Antibody mutations at the interface with ribosomal protein uL18

The surface this antibody Fv covers on large ribosomal subunit protein uL18 is a group of strands and two neighboring loops, with a mix of aromatic, polar and charged side chains. All structures and effects on binding described here come from computation, and none has been measured.

Target sequence: MITKLDKNASRKKRHARVRSKIAGTAQRPRLNVFRSNKYIYAQLIDDMNGVTLASASSMEKDFSVESTGNVEAATKVGETIAKRATENGLKSVVFDRGGYLYHGRVKALAEAARENGLQF

Starting design: VH: QVQLVQSGAEVKKPGASVKVSCKAFGYTFTNDFIHWVRQAPGQGLEWVGWIFTKNGFPNYAQKFQGRVTMTRDTSISTAYMELSRLRSDDTAVYYCARSPDDNFAFMIWGQGTMVTVSS VL: DIQMTQSPSSVSASVGDRVTIACRASESISNKVNWYQQRPGKAPQLLIYAASNLHSGVPSRFSGSGSGTDFTLTINSLQPEDFATYYCQQYFYYPQTFGGGTKLEIK

In silico complex, binder last:
Amino acid sequence: MITKLDKNASRKKRHARVRSKIAGTAQRPRLNVFRSNKYIYAQLIDDMNGVTLASASSMEKDFSVESTGNVEAATKVGETIAKRATENGLKSVVFDRGGYLYHGRVKALAEAARENGLQF
Amino acid sequence: QVQLVQSGAEVKKPGASVKVSCKAFGYTFTNDFIHWVRQAPGQGLEWVGWIFTKNGFPNYAQKFQGRVTMTRDTSISTAYMELSRLRSDDTAVYYCARSPDDNFAFMIWGQGTMVTVSS
Amino acid sequence: DIQMTQSPSSVSASVGDRVTIACRASESISNKVNWYQQRPGKAPQLLIYAASNLHSGVPSRFSGSGSGTDFTLTINSLQPEDFATYYCQQYFYYPQTFGGGTKLEIK
């Protein structure tokens, strides 16, 4: 149950506070997630240099999913971001759940990323 | 009246950076997408990326990833696009545009900012 | 990337004419096409969204149609203010891409 945390801070303020504590670097980038109404996005961010090192989204052509915003899509985004991380020599990340609770699509993305080689 | 007002024209040398601003008027700048689109002289339109105004999450076209940074300041209803390591083929008018969704129509456009990159 | 091919690249027409502009996607994109008008020296403005829906304030002489790969913008009874460049845009796949434009000139 997460009701206490929601009462203490807006998602925006909670996300900003968490992000400031978990800044990414080139060697250990921040795995950041975003859910729009229809799509799911992930990024590996080097906050020290202000650079996105890799990204993935369910909006990409080659995702071969029936829906772009469900758990299946989130799993594929997690798989894809992990493969792209590996291609860039990255394996250790700092997970930033974007102010979202750790369940459903966010959990599926994170677990798929771990299963495909990311450490966090 | 809803509008987007952009910063003025810029002249830069190759290798420099430019930061263009886009100030929103007439609506609450908290739950929409600001897209950036550029147009080289005499050419068509090219999408650069978007930023979600609520939390500042950006999404960049792969071509610009590594050179572009999009930010916003909700306290003054302003979005920014910074493009680094400029080259002559970055010469273009840069537009900001508002959309209610990350992948939908651009409803309101700024007036454009000419960025000229020359030696 | 999805390529959007517009044809023709330019059209000469007279006030009162009917003009049709085509846009073809390199693969199926459902109805996820928007159309924009750009007058010289001005920012683009939205005309049509989701292939056929007229944006608020756009005159009814504009219409859009199509699905899949082939899309059209039609202007009935051209007015002087319609002489501009027209762009289609797909938003089905990342990254969003535009057609090369069709310049509509006065004959």

Residues are numbered sequentially along each chain, without an antibody numbering scheme. Each round mutates the working design, the best so far, beginning with the starting design.

Q: Heavy-chain P58, in CDR-H2, hydrogen bonds through its backbone to target Q43. What does P58->Y do?

A: Predicted affinity falls, and proline stays. The variant has no reliably modelled pose, but proline's rigid ring may help hold the backbone in position for that bond.

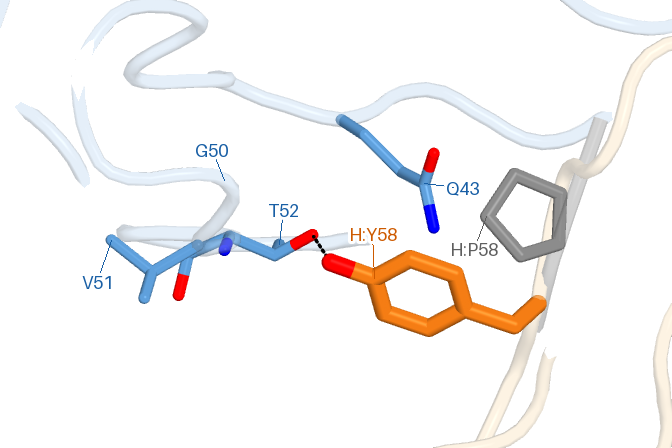
Heavy-chain P58->Y near target Q43, G50, V51 and T52, with the old side chain gray, the new one orange and target residues blue. Only one of the repeated predictions is pictured each time, with dashes for its possible hydrogen bonds; the description keeps to bonds found in a majority of the models.

Q: Light-chain Y93, in CDR-L3, rests against target K61. How does Y93->N fare?

A: It underperforms badly in silico and is dropped. Its placement is uncertain; a short amide probably cannot replace the broad surface that a ring offers to lysine's long side chain.

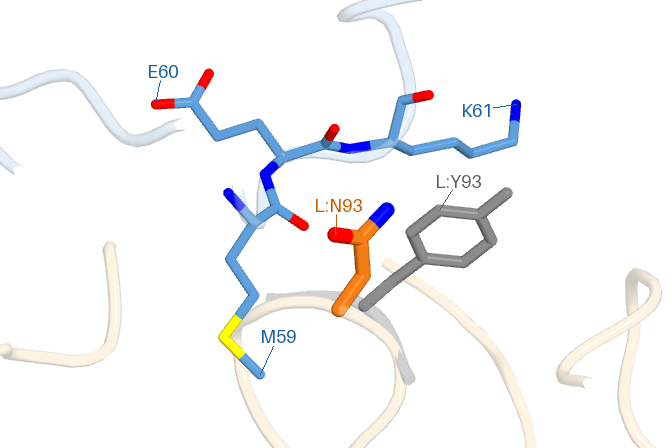
Light-chain Y93->N, laid onto the earlier pose, with target M59, E60 and K61.

Q: Heavy-chain F57, in CDR-H2, contacts target strand residues N32, V33, F34, Y41 and Q43. What follows from F57->L?

A: The mutation is expected to reduce affinity sharply, so F57 remains. No dependable pose emerges. Leucine is also hydrophobic, which suggests that this patch needs the size and flat shape of phenylalanine.

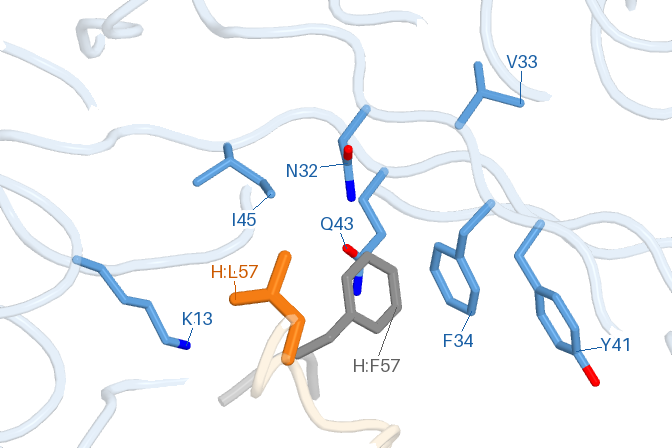
Heavy-chain F57->L among target N32, V33, F34, Y41 and Q43.

Q: Heavy-chain F57 covers that strand patch, and heavy-chain N59 also touches target Y41. What about F57->P + N59->S?

A: The pair is predicted to be very harmful and is discarded. Its contacts are unresolved. Proline removes the aromatic ring and may bend the loop, while serine shortens the reach toward Y41; either could contribute.

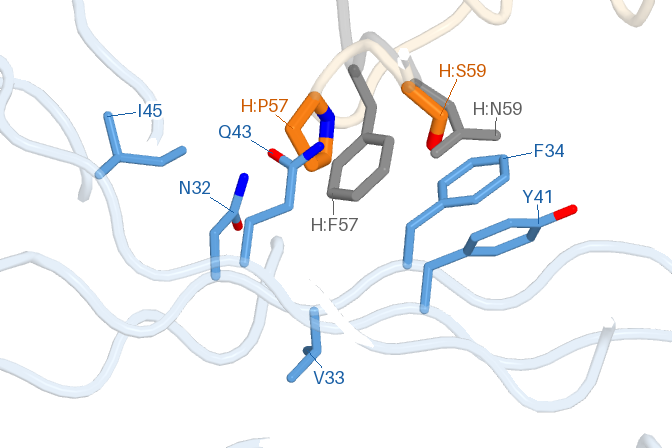
Heavy-chain F57->P + N59->S, laid onto the earlier pose, near target F34, Y41 and Q43.

Q: Light-chain Y94 lies against target M59, and their backbones share a hydrogen bond. What happens with Y94->G?

A: Predicted affinity rises greatly, and this becomes the working design. The backbone bond survives without the packing. Heavy-chain D102, in CDR-H3, loses its hydrogen bond to target Y41, but now packs against S36 and bonds to the backbones of N37 and K38. Heavy-chain N103 lets go of target Y39. Removing the bulky ring plausibly lets the antibody settle better against the loops.

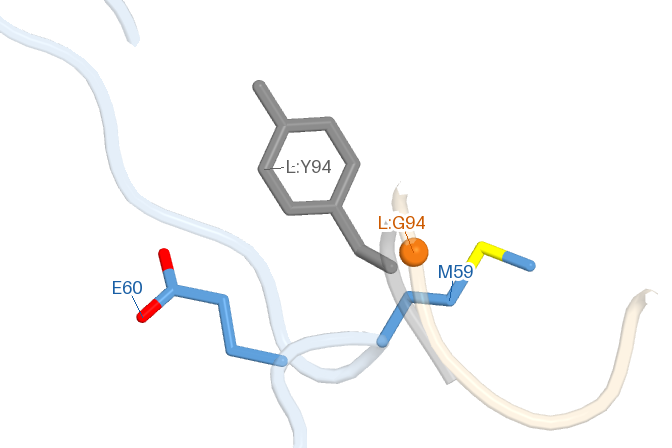
Light-chain Y94->G beside target M59 and E60.

Q: Heavy-chain F52, in CDR-H2, meets target F34. What is the effect of F52->Y?

A: It is predicted to be harmless but brings no clear gain, so F52 stays. Tyrosine keeps the F34 contact, and its added hydroxyl apparently matters little.

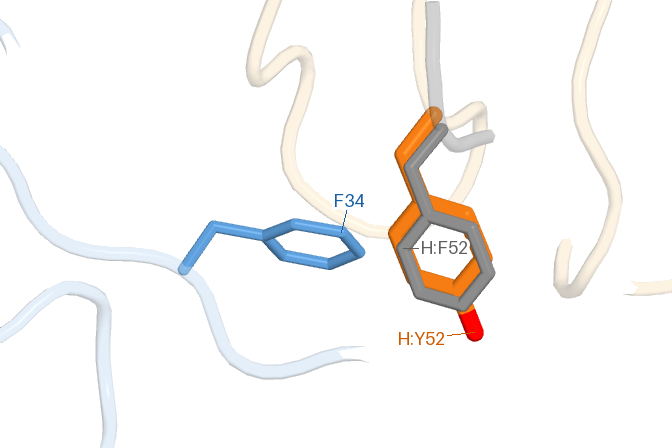
Heavy-chain F52->Y beside target F34.

Q: Heavy-chain N55 grazes target F34 and Y100, while light-chain E27 packs against target K61 and forms a salt bridge with it. How does heavy-chain N55->I + light-chain E27->K compare?

A: Predicted affinity falls steeply, and neither mutation is kept. The pose is uncertain. Replacing an attraction to K61 with a like charge is a likely cause, although the isoleucine may share the blame.

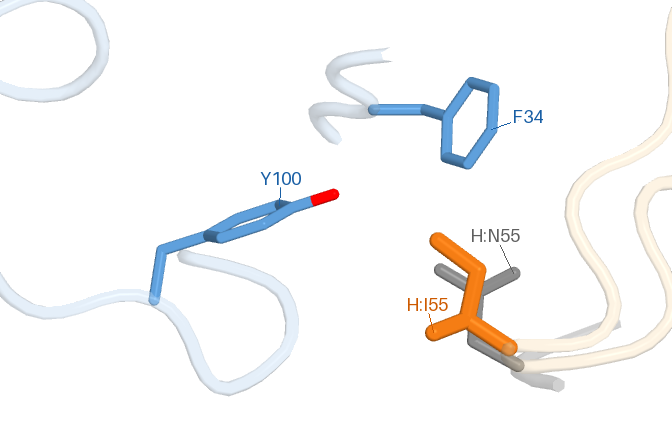
Heavy-chain N55->I, laid onto the earlier pose, near target F34 and Y100.

Q: Light-chain F92 only brushes target Y39 and M59, and light-chain Q96 makes no lasting target contact. What comes of F92->N + Q96->L?

A: The pair is expected to enhance affinity, and both mutations are carried forward. N92 keeps the same faint contacts, and L96 just reaches M59. These contacts do not explain the gain.

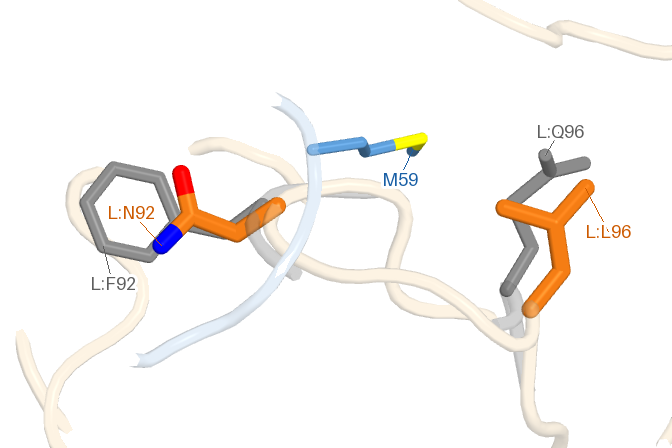
Light-chain F92->N + Q96->L near target M59.

Q: Heavy-chain M107 has no persistent target contact, and light-chain G94 holds the backbone bond to target M59. What does heavy-chain M107->D + light-chain G94->N do?

A: It is predicted to be helpful, and both mutations join the working design. N94 keeps the bond and adds packing against M59, while D107 still does not engage the target. Elsewhere, heavy-chain N59 picks up packing against target Y41, as do heavy-chain Y60 and Q65 against target T52. Asparagine may supply contact without tyrosine's bulk, but its share cannot be separated from that of D107.

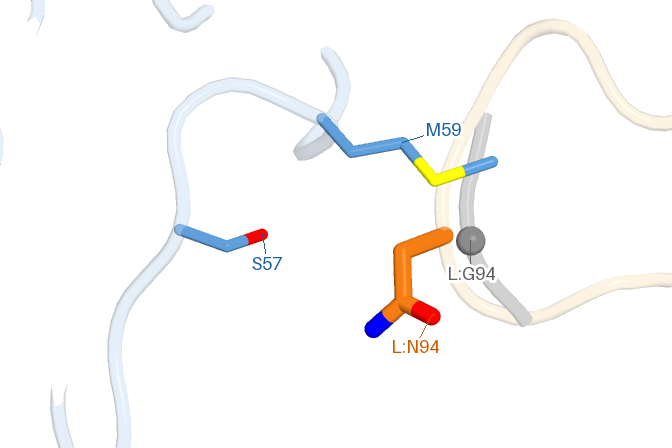
Light-chain G94->N beside target S57 and M59.

Q: Heavy-chain F52 leans on target F34, and light-chain Y93 on target K61. How does heavy-chain F52->H + light-chain Y93->R turn out?

A: It underperforms by a wide margin in silico and is set aside. Both contacts persist, and R93 adds a hydrogen bond to the backbone of target S58. However, heavy-chain Y60 and Q65 leave target T52, and Q65 loses its bond to target S55. The local gain may come with a poorer fit across the strands.

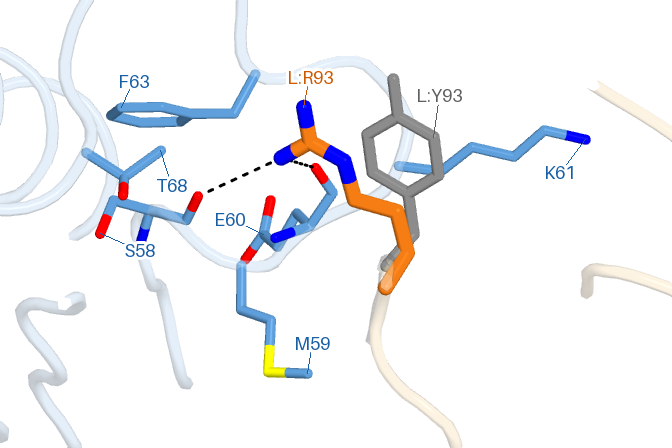
Light-chain Y93->R near target S58, M59, E60 and K61.

Q: Heavy-chain D102 nestles against the target's S36 to Y39 loop, bonding to S36 and the backbones of N37 and K38. Light-chain Y91 skims target K38, Y39 and M59. What about heavy-chain D102->P + light-chain Y91->E?

A: This is expected to reduce affinity greatly, and the working design stands. No trustworthy pose results. Proline cannot reproduce aspartate's side-chain hydrogen bonds, a plausible cost, though the new glutamate could also matter.

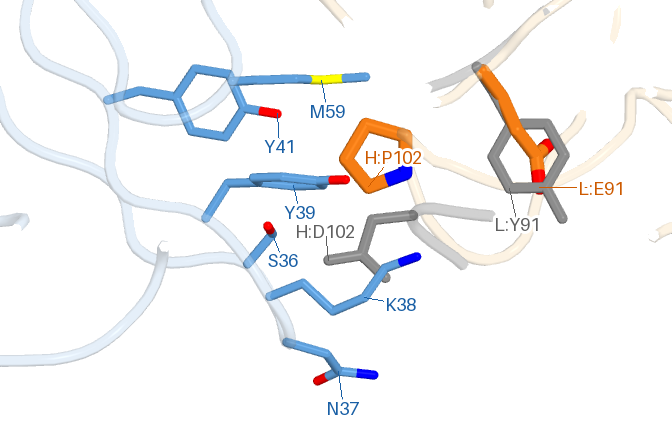
Heavy-chain D102->P + light-chain Y91->E, laid onto the earlier pose, with target S36, N37, K38, Y39 and M59.

Q: Light-chain Y93 still lies against target K61. What does Y93->K do alone?

A: Predicted affinity falls sharply, and tyrosine is retained. The new contacts cannot be assigned, but losing the ring and placing a positive charge beside K61 are both likely penalties. Since neutral asparagine also fares badly, charge is probably only part of the reason.

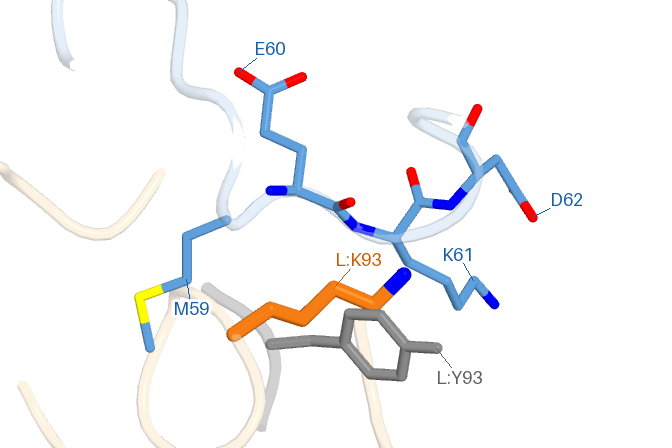
Light-chain Y93->K, laid onto the earlier pose, with target M59, E60, K61 and D62.

Q: Heavy-chain N55 lightly touches target F34, and heavy-chain F104 presses against target M59. What results from N55->T + F104->V?

A: The pair is predicted to be strongly harmful and is not kept. T55 retains the faint contact, but V104 no longer holds M59. Heavy-chain D102 regains its bond to target Y41 while losing its S36 packing and N37 backbone bond, and heavy-chain T69 stops packing against target G50. Valine's shorter reach may unsettle CDR-H3, though neither mutation is tested alone.

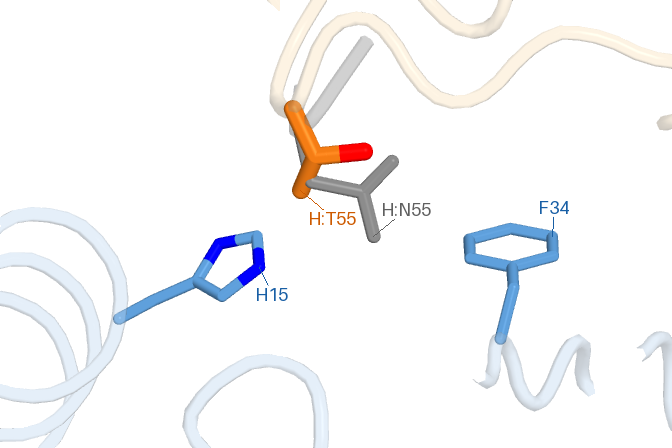
Heavy-chain N55->T near target H15 and F34.

Q: Heavy-chain N103 now hydrogen bonds to target K38, and light-chain N94 has both packing and a backbone bond with target M59. How does heavy-chain N103->P + light-chain N94->L fare?

A: In silico it underperforms severely, so both asparagines stay. With no reliable pose, the cause is open: proline lacks the amide side chain and may distort CDR-H3, while leucine may crowd M59.

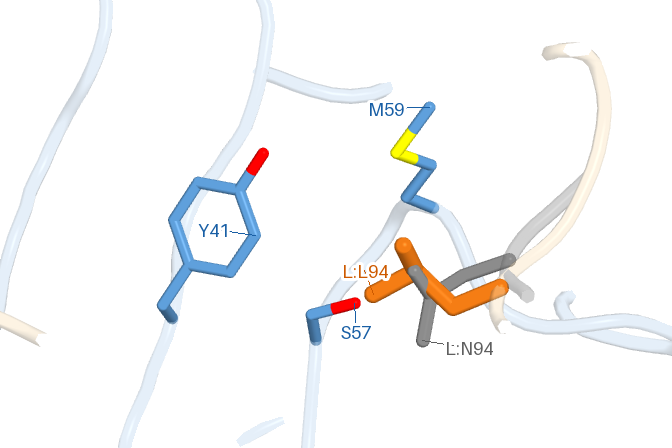
Light-chain N94->L near target Y41, S57 and M59.

Q: Heavy-chain N59 contacts target Y41, and heavy-chain D102 bonds into the target's S36 to Y39 loop. What is the effect of N59->S + D102->R?

A: A large fall in predicted affinity rules the pair out. Its binding geometry is unclear. Long, positive arginine seems ill suited to replace a compact hydrogen-bond acceptor near target K38, and serine may weaken the Y41 contact.

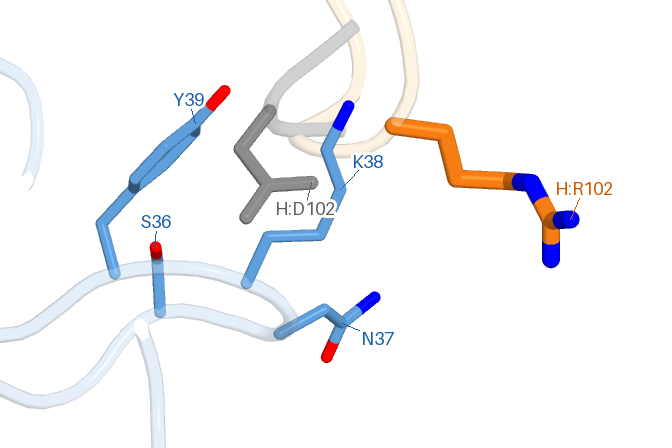
Heavy-chain D102->R, laid onto the earlier pose, with target S36, N37, K38 and Y39.

Q: Heavy-chain F57 sits on target N32, V33, F34, Y41 and Q43, with heavy-chain N59 against Y41. What happens with F57->Y + N59->D?

A: The mutations are expected to reduce affinity markedly and are left out. The variant cannot be placed with confidence. A hydroxyl may not fit this closely packed site, or a charge beside Y41 may be costly; the pair does not distinguish the two.

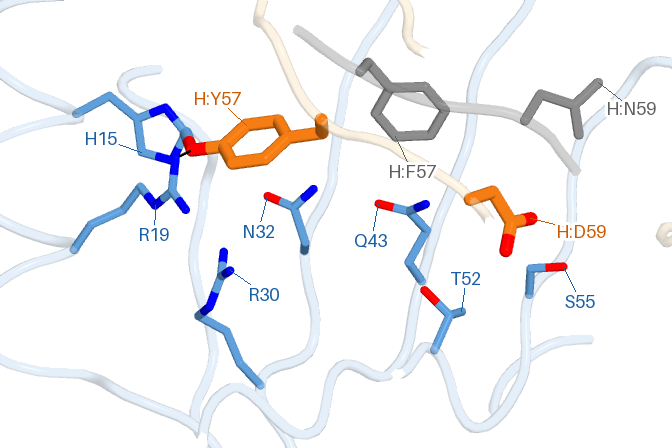
Heavy-chain F57->Y + N59->D with target residues including R30, N32, Q43, T52 and S55.

The best design overall comes from the ninth round and far outperforms the start in silico. It carries heavy-chain M107->D and light-chain F92->N + Y94->N + Q96->L.

Final design: VH: QVQLVQSGAEVKKPGASVKVSCKAFGYTFTNDFIHWVRQAPGQGLEWVGWIFTKNGFPNYAQKFQGRVTMTRDTSISTAYMELSRLRSDDTAVYYCARSPDDNFAFDIWGQGTMVTVSS VL: DIQMTQSPSSVSASVGDRVTIACRASESISNKVNWYQQRPGKAPQLLIYAASNLHSGVPSRFSGSGSGTDFTLTINSLQPEDFATYYCQQYNYNPLTFGGGTKLEIK

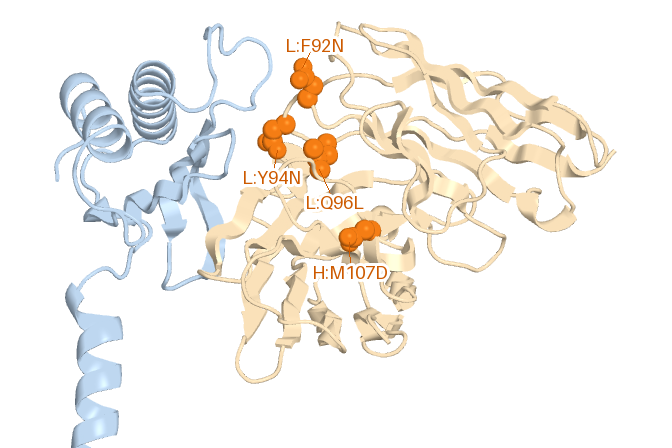
The whole final complex, with the target pale blue, the binder pale orange and side chains that differ from the start as orange spheres.

On the target's strands, the predictions favor an aromatic cluster around F34 and Y41, supplied by heavy-chain F33, W50, F52 and F57. Position 52 accepts tyrosine, whereas 57 does best with phenylalanine, followed by proline at 58 against target Q43. Heavy-chain framework residues Y60, Q65 and T69 extend the interface to target G50, T52 and S55.

At the loops, they favor a short hydrogen-bond acceptor, heavy-chain D102, against target S36 to K38, with polar N103 beside it and aromatic F104 on target M59. Target K61 is best met by the ring of light-chain Y93 and the negative charge of light-chain E27. Light-chain position 94 does best with a small residue that keeps the backbone bond to M59. The predictions argue against a bulky ring there and against losing the rings at heavy-chain 57 or light-chain 93. They also disfavor positive charges beside target K61 and, on the evidence of paired mutations only, proline at heavy-chain 102 or 103.